Student: What is the target?

Tutor: A BAR domain-containing protein from Macrostomum lignano, possibly just one domain of it. The site is a long helical surface with nonpolar patches among polar and charged residues.

Student: The target sequence is MEAKRKTTVSKAIKRTEEAKLEALKTFNQMIEDGNLAVNEFNLCARQCVEGKTDMQSVESQFLKAQSILLQHTDSMNEAALRFSNGASDLNP

The starting minibinder is MDEETRERLRRLRIAAARPLLDELGIVEALASSPSPADPDPEPSPEDRALIEGYRERLRDATEEEVEEVWDEVQEAIRRARRRALRRA

Predicted structure:
């Protein structure tokens, strides 16, 4: 009885840790995509300061980076909320 | 580069930093939470103060200050990610 109860608790702890790891993997990919977009914007901005590109190009890259970061932030909030709802199922 | 263009560029970089600070807040909350399943993941008081400090620095930032804040926020995100991964 005690061994089965202990095993059940251990499985629940493992599932929570796996959910956290999966969320972190998803967030890591979103962070990498956001970092790439931010770096392209900053490179374009630096090229504009050096006279190698124009403000129209910088503004285009800004809108792209902003869109990606806002979608990224919304996705991270939604993913965190989903994991919160899923965890409540472990303890009905 | 003329002053009007420099000012527009500064404003754009400040505008792009806002969603980046939102991302920092989410990552810090995750790193501080004992689990992603925490129903109320929030940054620690120290992390909230850090994020507010970045907002204050951006309010009247020069071109150089915007660059500094940008680099610091990206590094803060990387550190918070490493902390969250270690706790998993």
């Amino acid at each position: 009885m005690e061994a089965k109860r202990k095993t059940t608790v251990s499985k629940a702890i493992k599932r929570t840790e796996e959910a956290k790891l999966e969320a972190l993997k998803t967030f890591n990919q979103m962070i990498e995509d956001g970092n790439l977009a931010v770096n392209e914007f900053n490179l374009c901005a630096r090229q504009c300061v050096e006279g190698k590109t124009d403000m129209q190009s910088v503004e285009s890259q800004f809108l792209k980076a902003q869109s990606i970061l806002l979608q990224h932030t919304d996705s991270m909030n939604e993913a965190a909320l989903r994991f919160s709802n899923g965890a409540s199922d472990l303890n009905p | 580069m003329d002053e009007e263009t420099r000012e527009r560029l500064r404003r754009l970089r400040i505008a792009a930093a806002r969603p980046l600070l939102d991302e920092l807040g989410i990552v810090e909350a995750l790193a501080s939470s004992p689990s992603p399943a925490d129903p109320d993941p929030e940054p620690s008081p120290e992390d909230r103060a850090l994020i507010e400090g970045y907002r204050e620095r951006l309010r009247d930032a020069t071109e150089e200050e915007v660059e500094e804040v940008w680099d610091e926020v990206q590094e803060a995100i990387r550190r918070a990610r490493r902390r969250a991964l270690r706790r998993a």

Tutor: None of these binders has been made or tested, so all structures and binding effects are predictions. Each variant is compared with the parent sequence, the best design so far.

Student: Binder R8 forms a salt bridge with target E59, and R13 touches target F41 and hydrogen-bonds to N42. True or false: R to H at position 8 with R to Q at 13 would cost some binding.

Tutor: False; predicted binding is retained, and the parent sequence stays. H8 hydrogen-bonds to target E59 and Q13 still meets F41, so neither arginine seems essential.

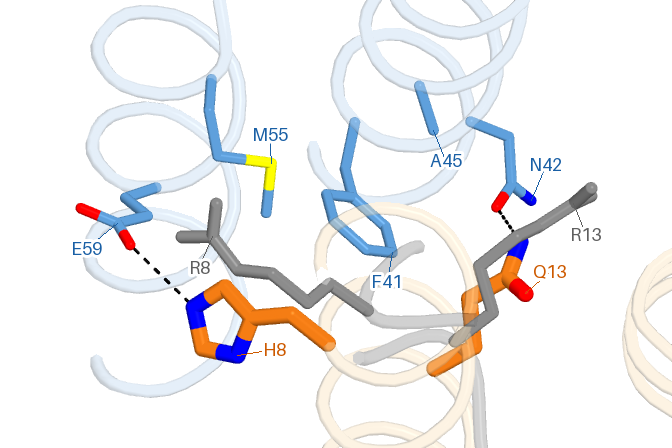
Positions 8 (R to H) and 13 (R to Q) near target F41, N42 and E59, with old side chains gray, new ones orange and target residues blue. In every panel, a dashed line is a polar contact in that particular model; the text goes by what most predictions agree on, which may be fewer bonds.

Student: I'm thinking about R to F at that same position 13, plus A to S at 37, a loop residue without steady target contact. Worth it?

Tutor: Probably not; binding is predicted to fall. No reliable pose emerges, so contacts cannot explain the loss.

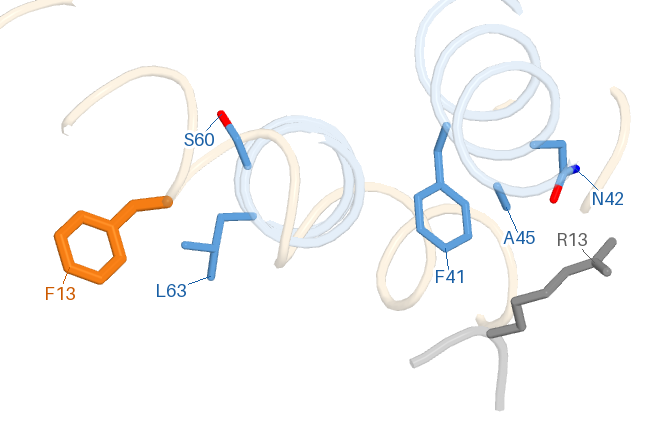
R to F at position 13, overlaid on the parent pose near target F41 and N42.

Student: Binder L30 rests against target L24 and F27, and E67 pairs with target R46. Does L to D at position 30 with E to R at 67 bind more tightly?

Tutor: No, less tightly by prediction, with no dependable pose. Either a charge on a nonpolar patch or repulsion from target R46 could be responsible.

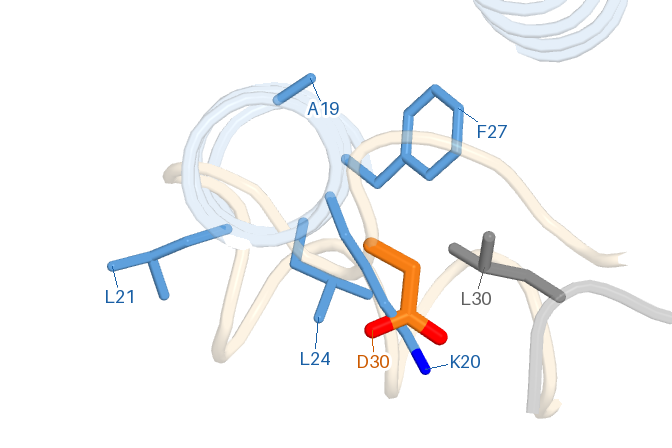
L to D at position 30, overlaid on the parent pose near target L24 and F27.

Student: Binder E23 hydrogen-bonds to target H72. Suppose someone swaps in E to R at position 23. An upgrade?

Tutor: No, more of a predicted wash, so it is not kept. The arginine reaches target I31, L69 and the M30 backbone, perhaps just offsetting the lost H72 bond.

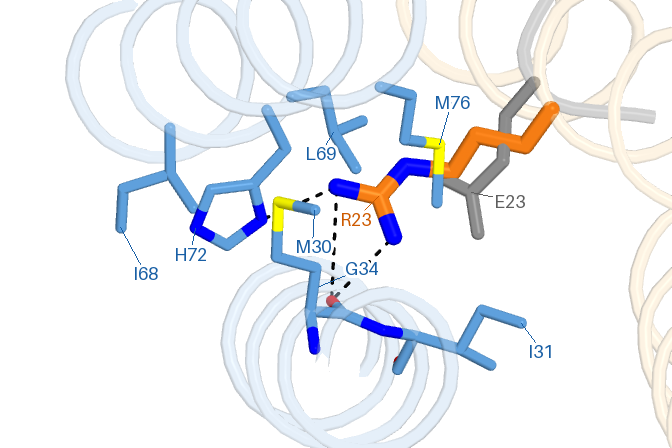
E to R at position 23 near target M30, I31, L69 and H72.

Student: Binder L12 touches target E59 and F62, W70 covers target V38, F41 and N42, and A37 has no steady partner. L to K at position 12, A to G at 37 and W to I at 70: keep or toss?

Tutor: Toss; predicted binding worsens and the pose is uncertain. A lysine against target F62 may be unfavorable, but no mutation is isolated.

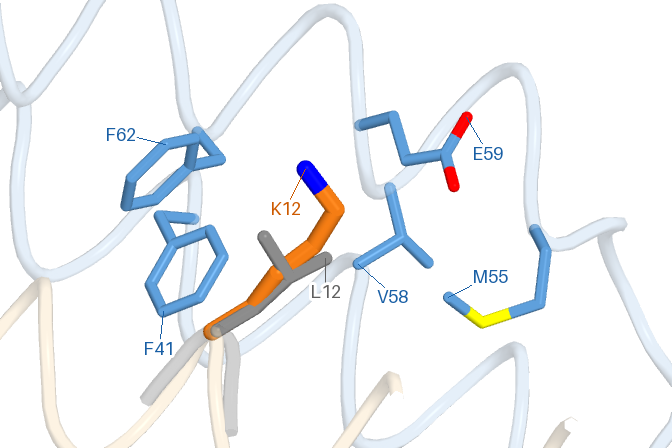
L to K at position 12, overlaid on the parent pose near target E59 and F62.

Student: Binder S33 grazes target K20, and A88 grazes K20, L21 and L24. True or false: S to L at position 33 with A to E at 88 would cost binding.

Tutor: False; predicted binding holds, and the parent sequence stays. L33 meets target F83 and bonds through its backbone to K20, while E88 finds no steady partner. These loop positions seem peripheral.

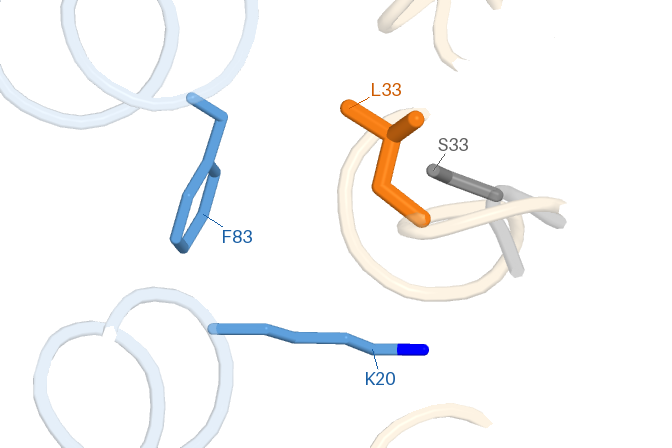
S to L at position 33 near target K20 and F83, with the parent overlaid on the new pose.

Student: Binder A16 touches only target F62, and E67 has its salt bridge to target R46. Is A to I at position 16 with E to D at 67 worth it?

Tutor: Probably, yes. A gain is predicted, and this becomes the parent sequence. I16 reaches target F41, F62, A65, Q66 and L69, while D67 only brushes R46. Filling a largely nonpolar hollow likely helps, though the mutations come together.

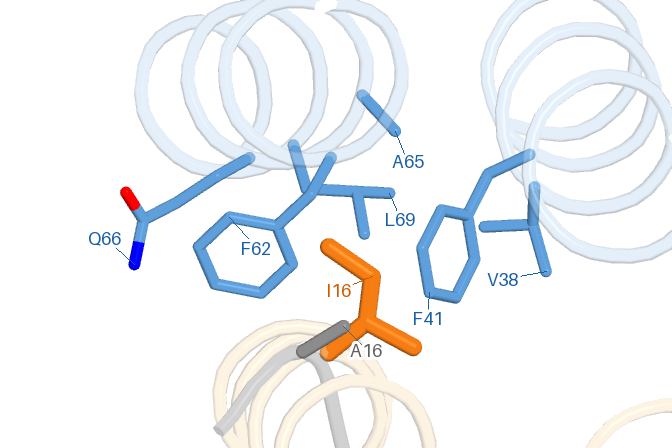
A to I at position 16 among target F41, F62, A65, Q66 and L69.

Student: With I16 in that hollow and W70 over target V38, F41 and N42, does I to R at position 16 with W to L at 70 bind more tightly?

Tutor: No, weaker binding is predicted, without a trustworthy pose. Burying a charge among aromatic rings is a plausible cause, though L70 may contribute.

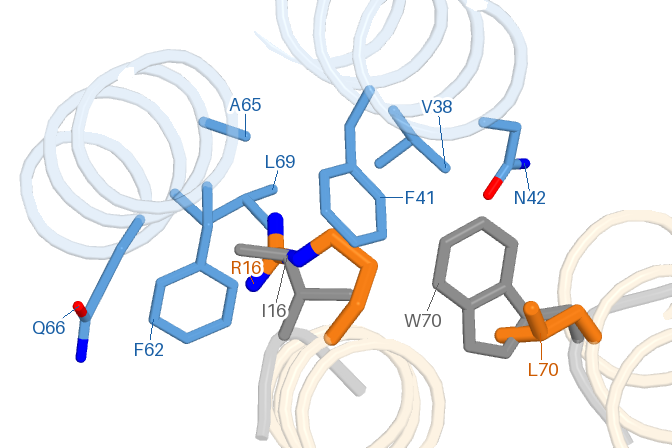
Positions 16 (I to R) and 70 (W to L) near target V38, F41 and F62.

Student: Binder E23 now touches target M76, while S33 and D38 skim the area around target F83. Would E to R at position 23, S to A at 33 and D to S at 38 be an upgrade?

Tutor: Yes, a predicted upgrade, and all three carry forward. R23 hydrogen-bonds to target H72 and the M30 backbone and lies along L69 and M76; A33 and S38 make no steady contact. Since R23 alone changed little earlier, its benefit may depend on context.

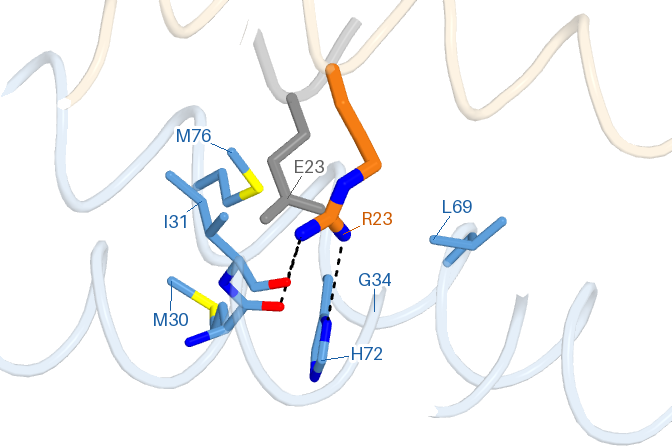
E to R at position 23 near target M30, L69, H72 and M76.

Student: Binder M1 touches target V49. M to W at position 1: keep or toss?

Tutor: Toss; predicted binding worsens sharply. W1 has no steady contact. Its rigid ring may fit poorly, but that hardly explains so large a drop.

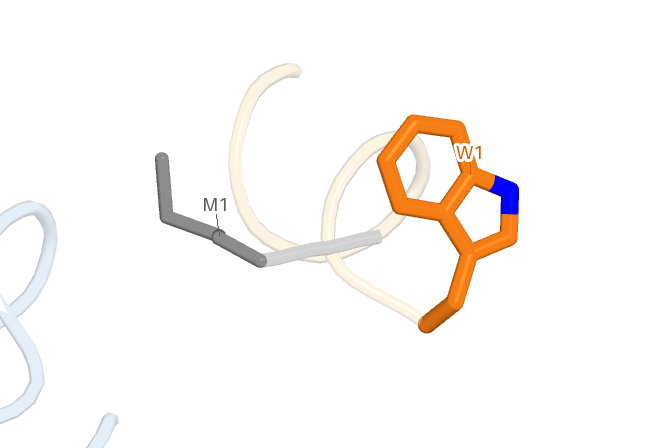
M to W at position 1, with the parent overlaid on the new pose and no target residue close enough to draw.

Student: Binder T5 touches target M55, and W70 still covers target V38, F41 and N42. True or false: T to D at position 5 with W to I at 70 would cost binding.

Tutor: False; it gains predicted binding and becomes the parent sequence. D5 stays against target M55, while I70 only grazes V38 and N42. The contacts don't explain the gain, but the tryptophan appears dispensable.

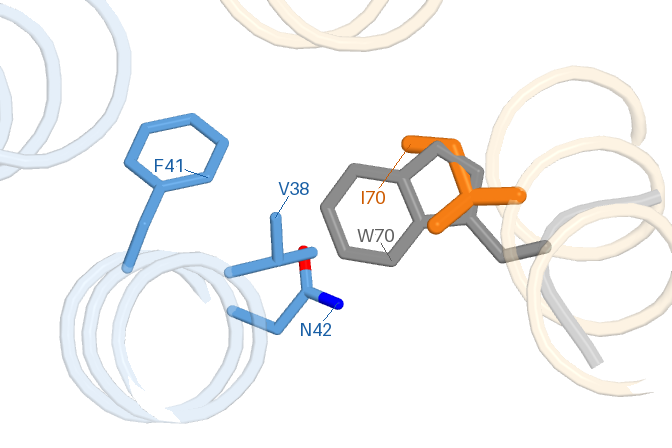
W to I at position 70 near target V38, F41 and N42.

Student: Binder Q74 hydrogen-bonds to target N39, and A88 touches target F83. Is Q to Y at position 74 with A to V at 88 worth it?

Tutor: Probably not; binding is expected to fall. Y74 moves to target N35 and V38, and V88 to L21. Giving up the amide pairing with N39 may be the cost.

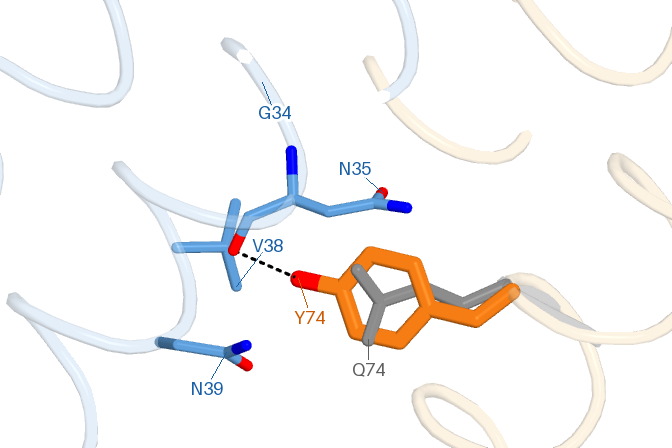
Q to Y at position 74 near target N35, V38 and N39, with the parent overlaid on the new pose.

Student: Binder R13 leans on target F41. Does R to E at position 13 bind more tightly?

Tutor: No, far less tightly by prediction, although nearby target R46 might seem to invite an acid. E13 still touches F41, but the pose shifts and binder R23 loses its bond to the target M30 backbone. The local contacts don't explain why.

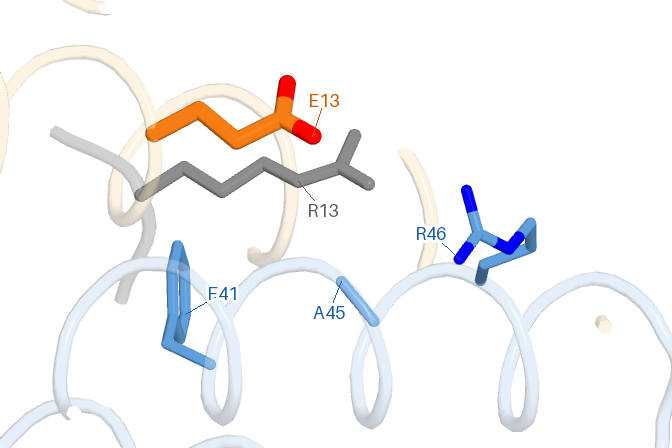
R to E at position 13 near target F41, A45 and R46.

Student: Binder M1 touches target C48 and V49, R23 bonds to target M30 and H72, and I26 meets target M76 and N77. Suppose we try M to I at position 1, R to L at 23 and I to P at 26. An upgrade?

Tutor: No, a predicted downgrade. I1 keeps both contacts, but L23 and P26 touch only target M76. Leucine cannot make arginine's hydrogen bonds, and proline may distort the helix.

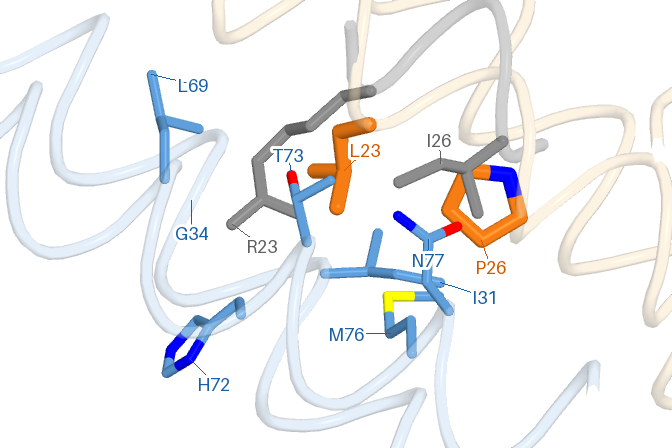
Positions 23 (R to L) and 26 (I to P) near target H72, M76 and N77.

Student: Binder P41 rests on target L81, and Q74 bonds to target N39. P to I at position 41 with Q to T at 74: keep or toss?

Tutor: Toss; predicted binding worsens. I41 moves to target A80, and T74 merely brushes N35. The N39 bond disappears again, suggesting it matters, though losing the loop's proline could also hurt.

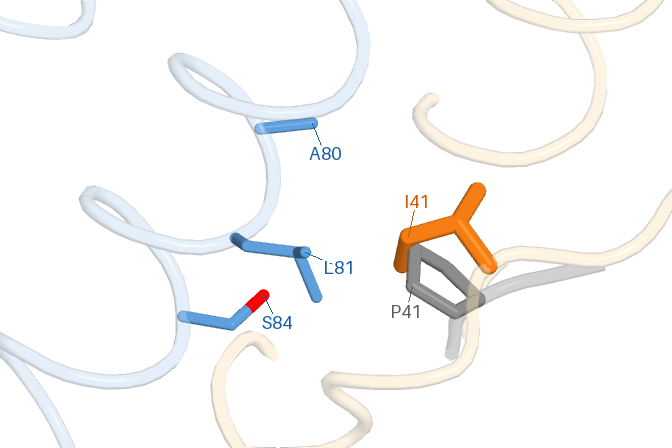
P to I at position 41 near target A80 and L81.

Student: Binder L30 touches target F27, A80 and F83. True or false: L to A at position 30 would cost binding.

Tutor: False; predicted binding improves, giving a new parent sequence. A30 keeps only target F27, while binder I26 gains target T73 and binder A88 gains target L24. A smaller nonpolar side chain may let its neighbors settle closer.

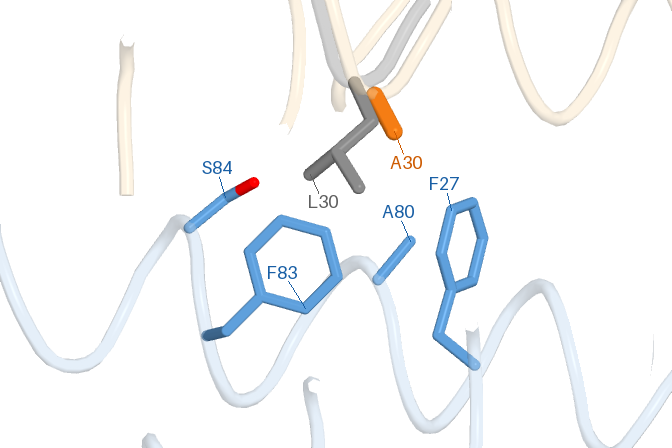
L to A at position 30 near target F27, A80 and F83.

Student: Binder L9 touches target A45, R23 bonds to target M30 and H72, and D40 meets target L81. Are L to T at position 9, R to V at 23 and D to M at 40 worth it?

Tutor: Probably not; a loss is predicted. T9 shifts to target C48, M55 and V58, M40 grazes N77, and V23 retains only M76. Losing arginine's hydrogen bonds is again a suspect.

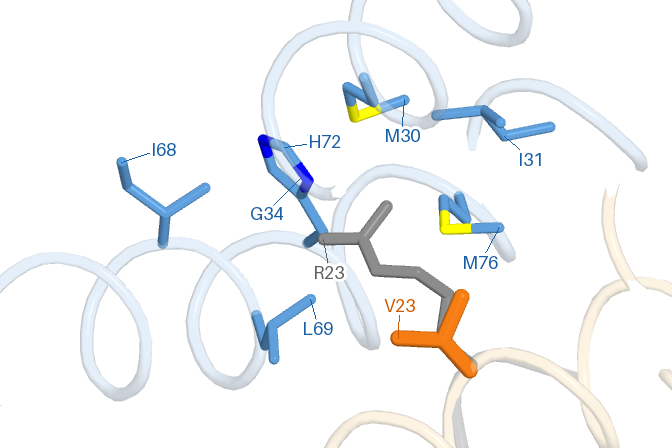
R to V at position 23 near target M30, H72 and M76.

Student: R23 has those bonds, and binder V27 touches target F27 and I31. Does R to K at position 23 with V to W at 27 bind more tightly?

Tutor: No, predicted binding is much weaker. K23 keeps only the bond to target H72, and W27 adds M76. Lysine may be an incomplete substitute, or tryptophan may crowd the interface.

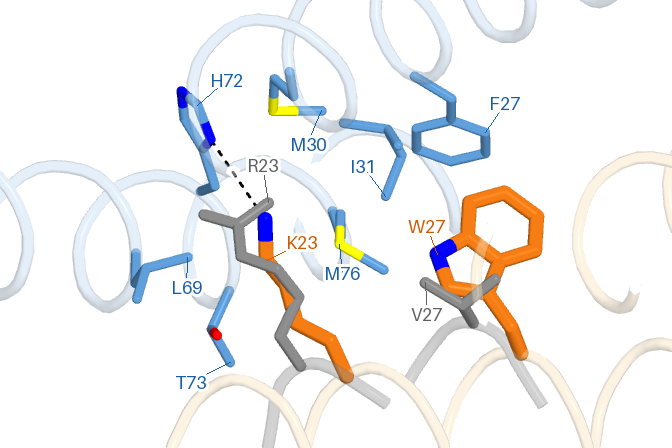
Positions 23 (R to K) and 27 (V to W) near target F27, I31, H72 and M76.

Student: Binder P19 touches target L69, and A84 skims target F83. Would P to L at position 19 with A to L at 84 be an upgrade?

Tutor: Yes, a predicted upgrade, and both are kept. L19 spans target Q66, L69 and L70, while L84 covers L24, F27 and F83. Both likely bury more nonpolar surface, and removing proline may steady the helix.

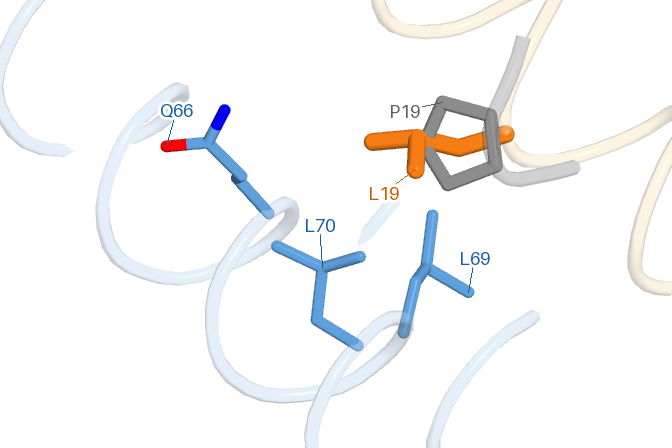
P to L at position 19 near target Q66, L69 and L70.

Student: Which design is best overall?

Tutor: That last variant, predicted to bind far better than the start, with a confidently modelled interface: MDEEDRERLRRLRIAIARLLLDRLGIVEAAASAPSPASPDPEPSPEDRALIEGYRERLRDATEEEVDEVIDEVQEAIRRARRRLLRRA

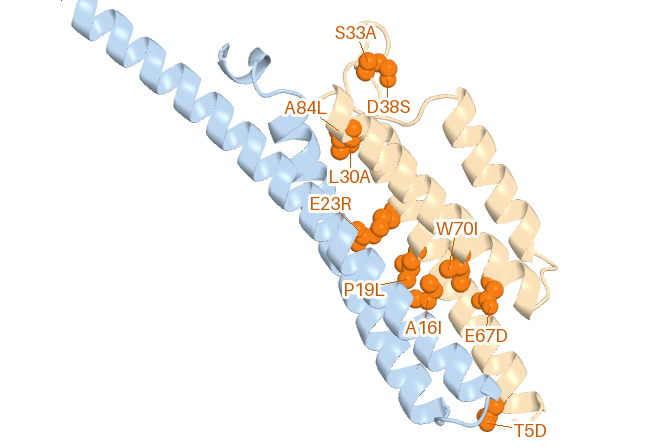
The final complex, with the target pale blue, the binder pale orange and side chains that differ from the start as orange spheres.

Student: So what does this target want?

Tutor: The predictions favor aliphatic side chains along the binder's first helix: L12 and I16 against target F41 and F62, L19 against L69 and L70, and I26 and V27 around M76, F27 and I31. The target's F27 and F83 patch suits a small alanine at binder position 30 and leucine at 84. Polar links come from binder R23 to target H72 and the M30 backbone, Q74 to target N39, and salt bridges from binder R8 and R81 to target E59 and E32.

The predictions clearly disfavor tryptophan at binder position 1 and glutamate at 13. Less certainly, because those mutations come with others, they argue against charges at 12, 16 and 30, proline at 26, tryptophan at 27, and replacing R23 or Q74.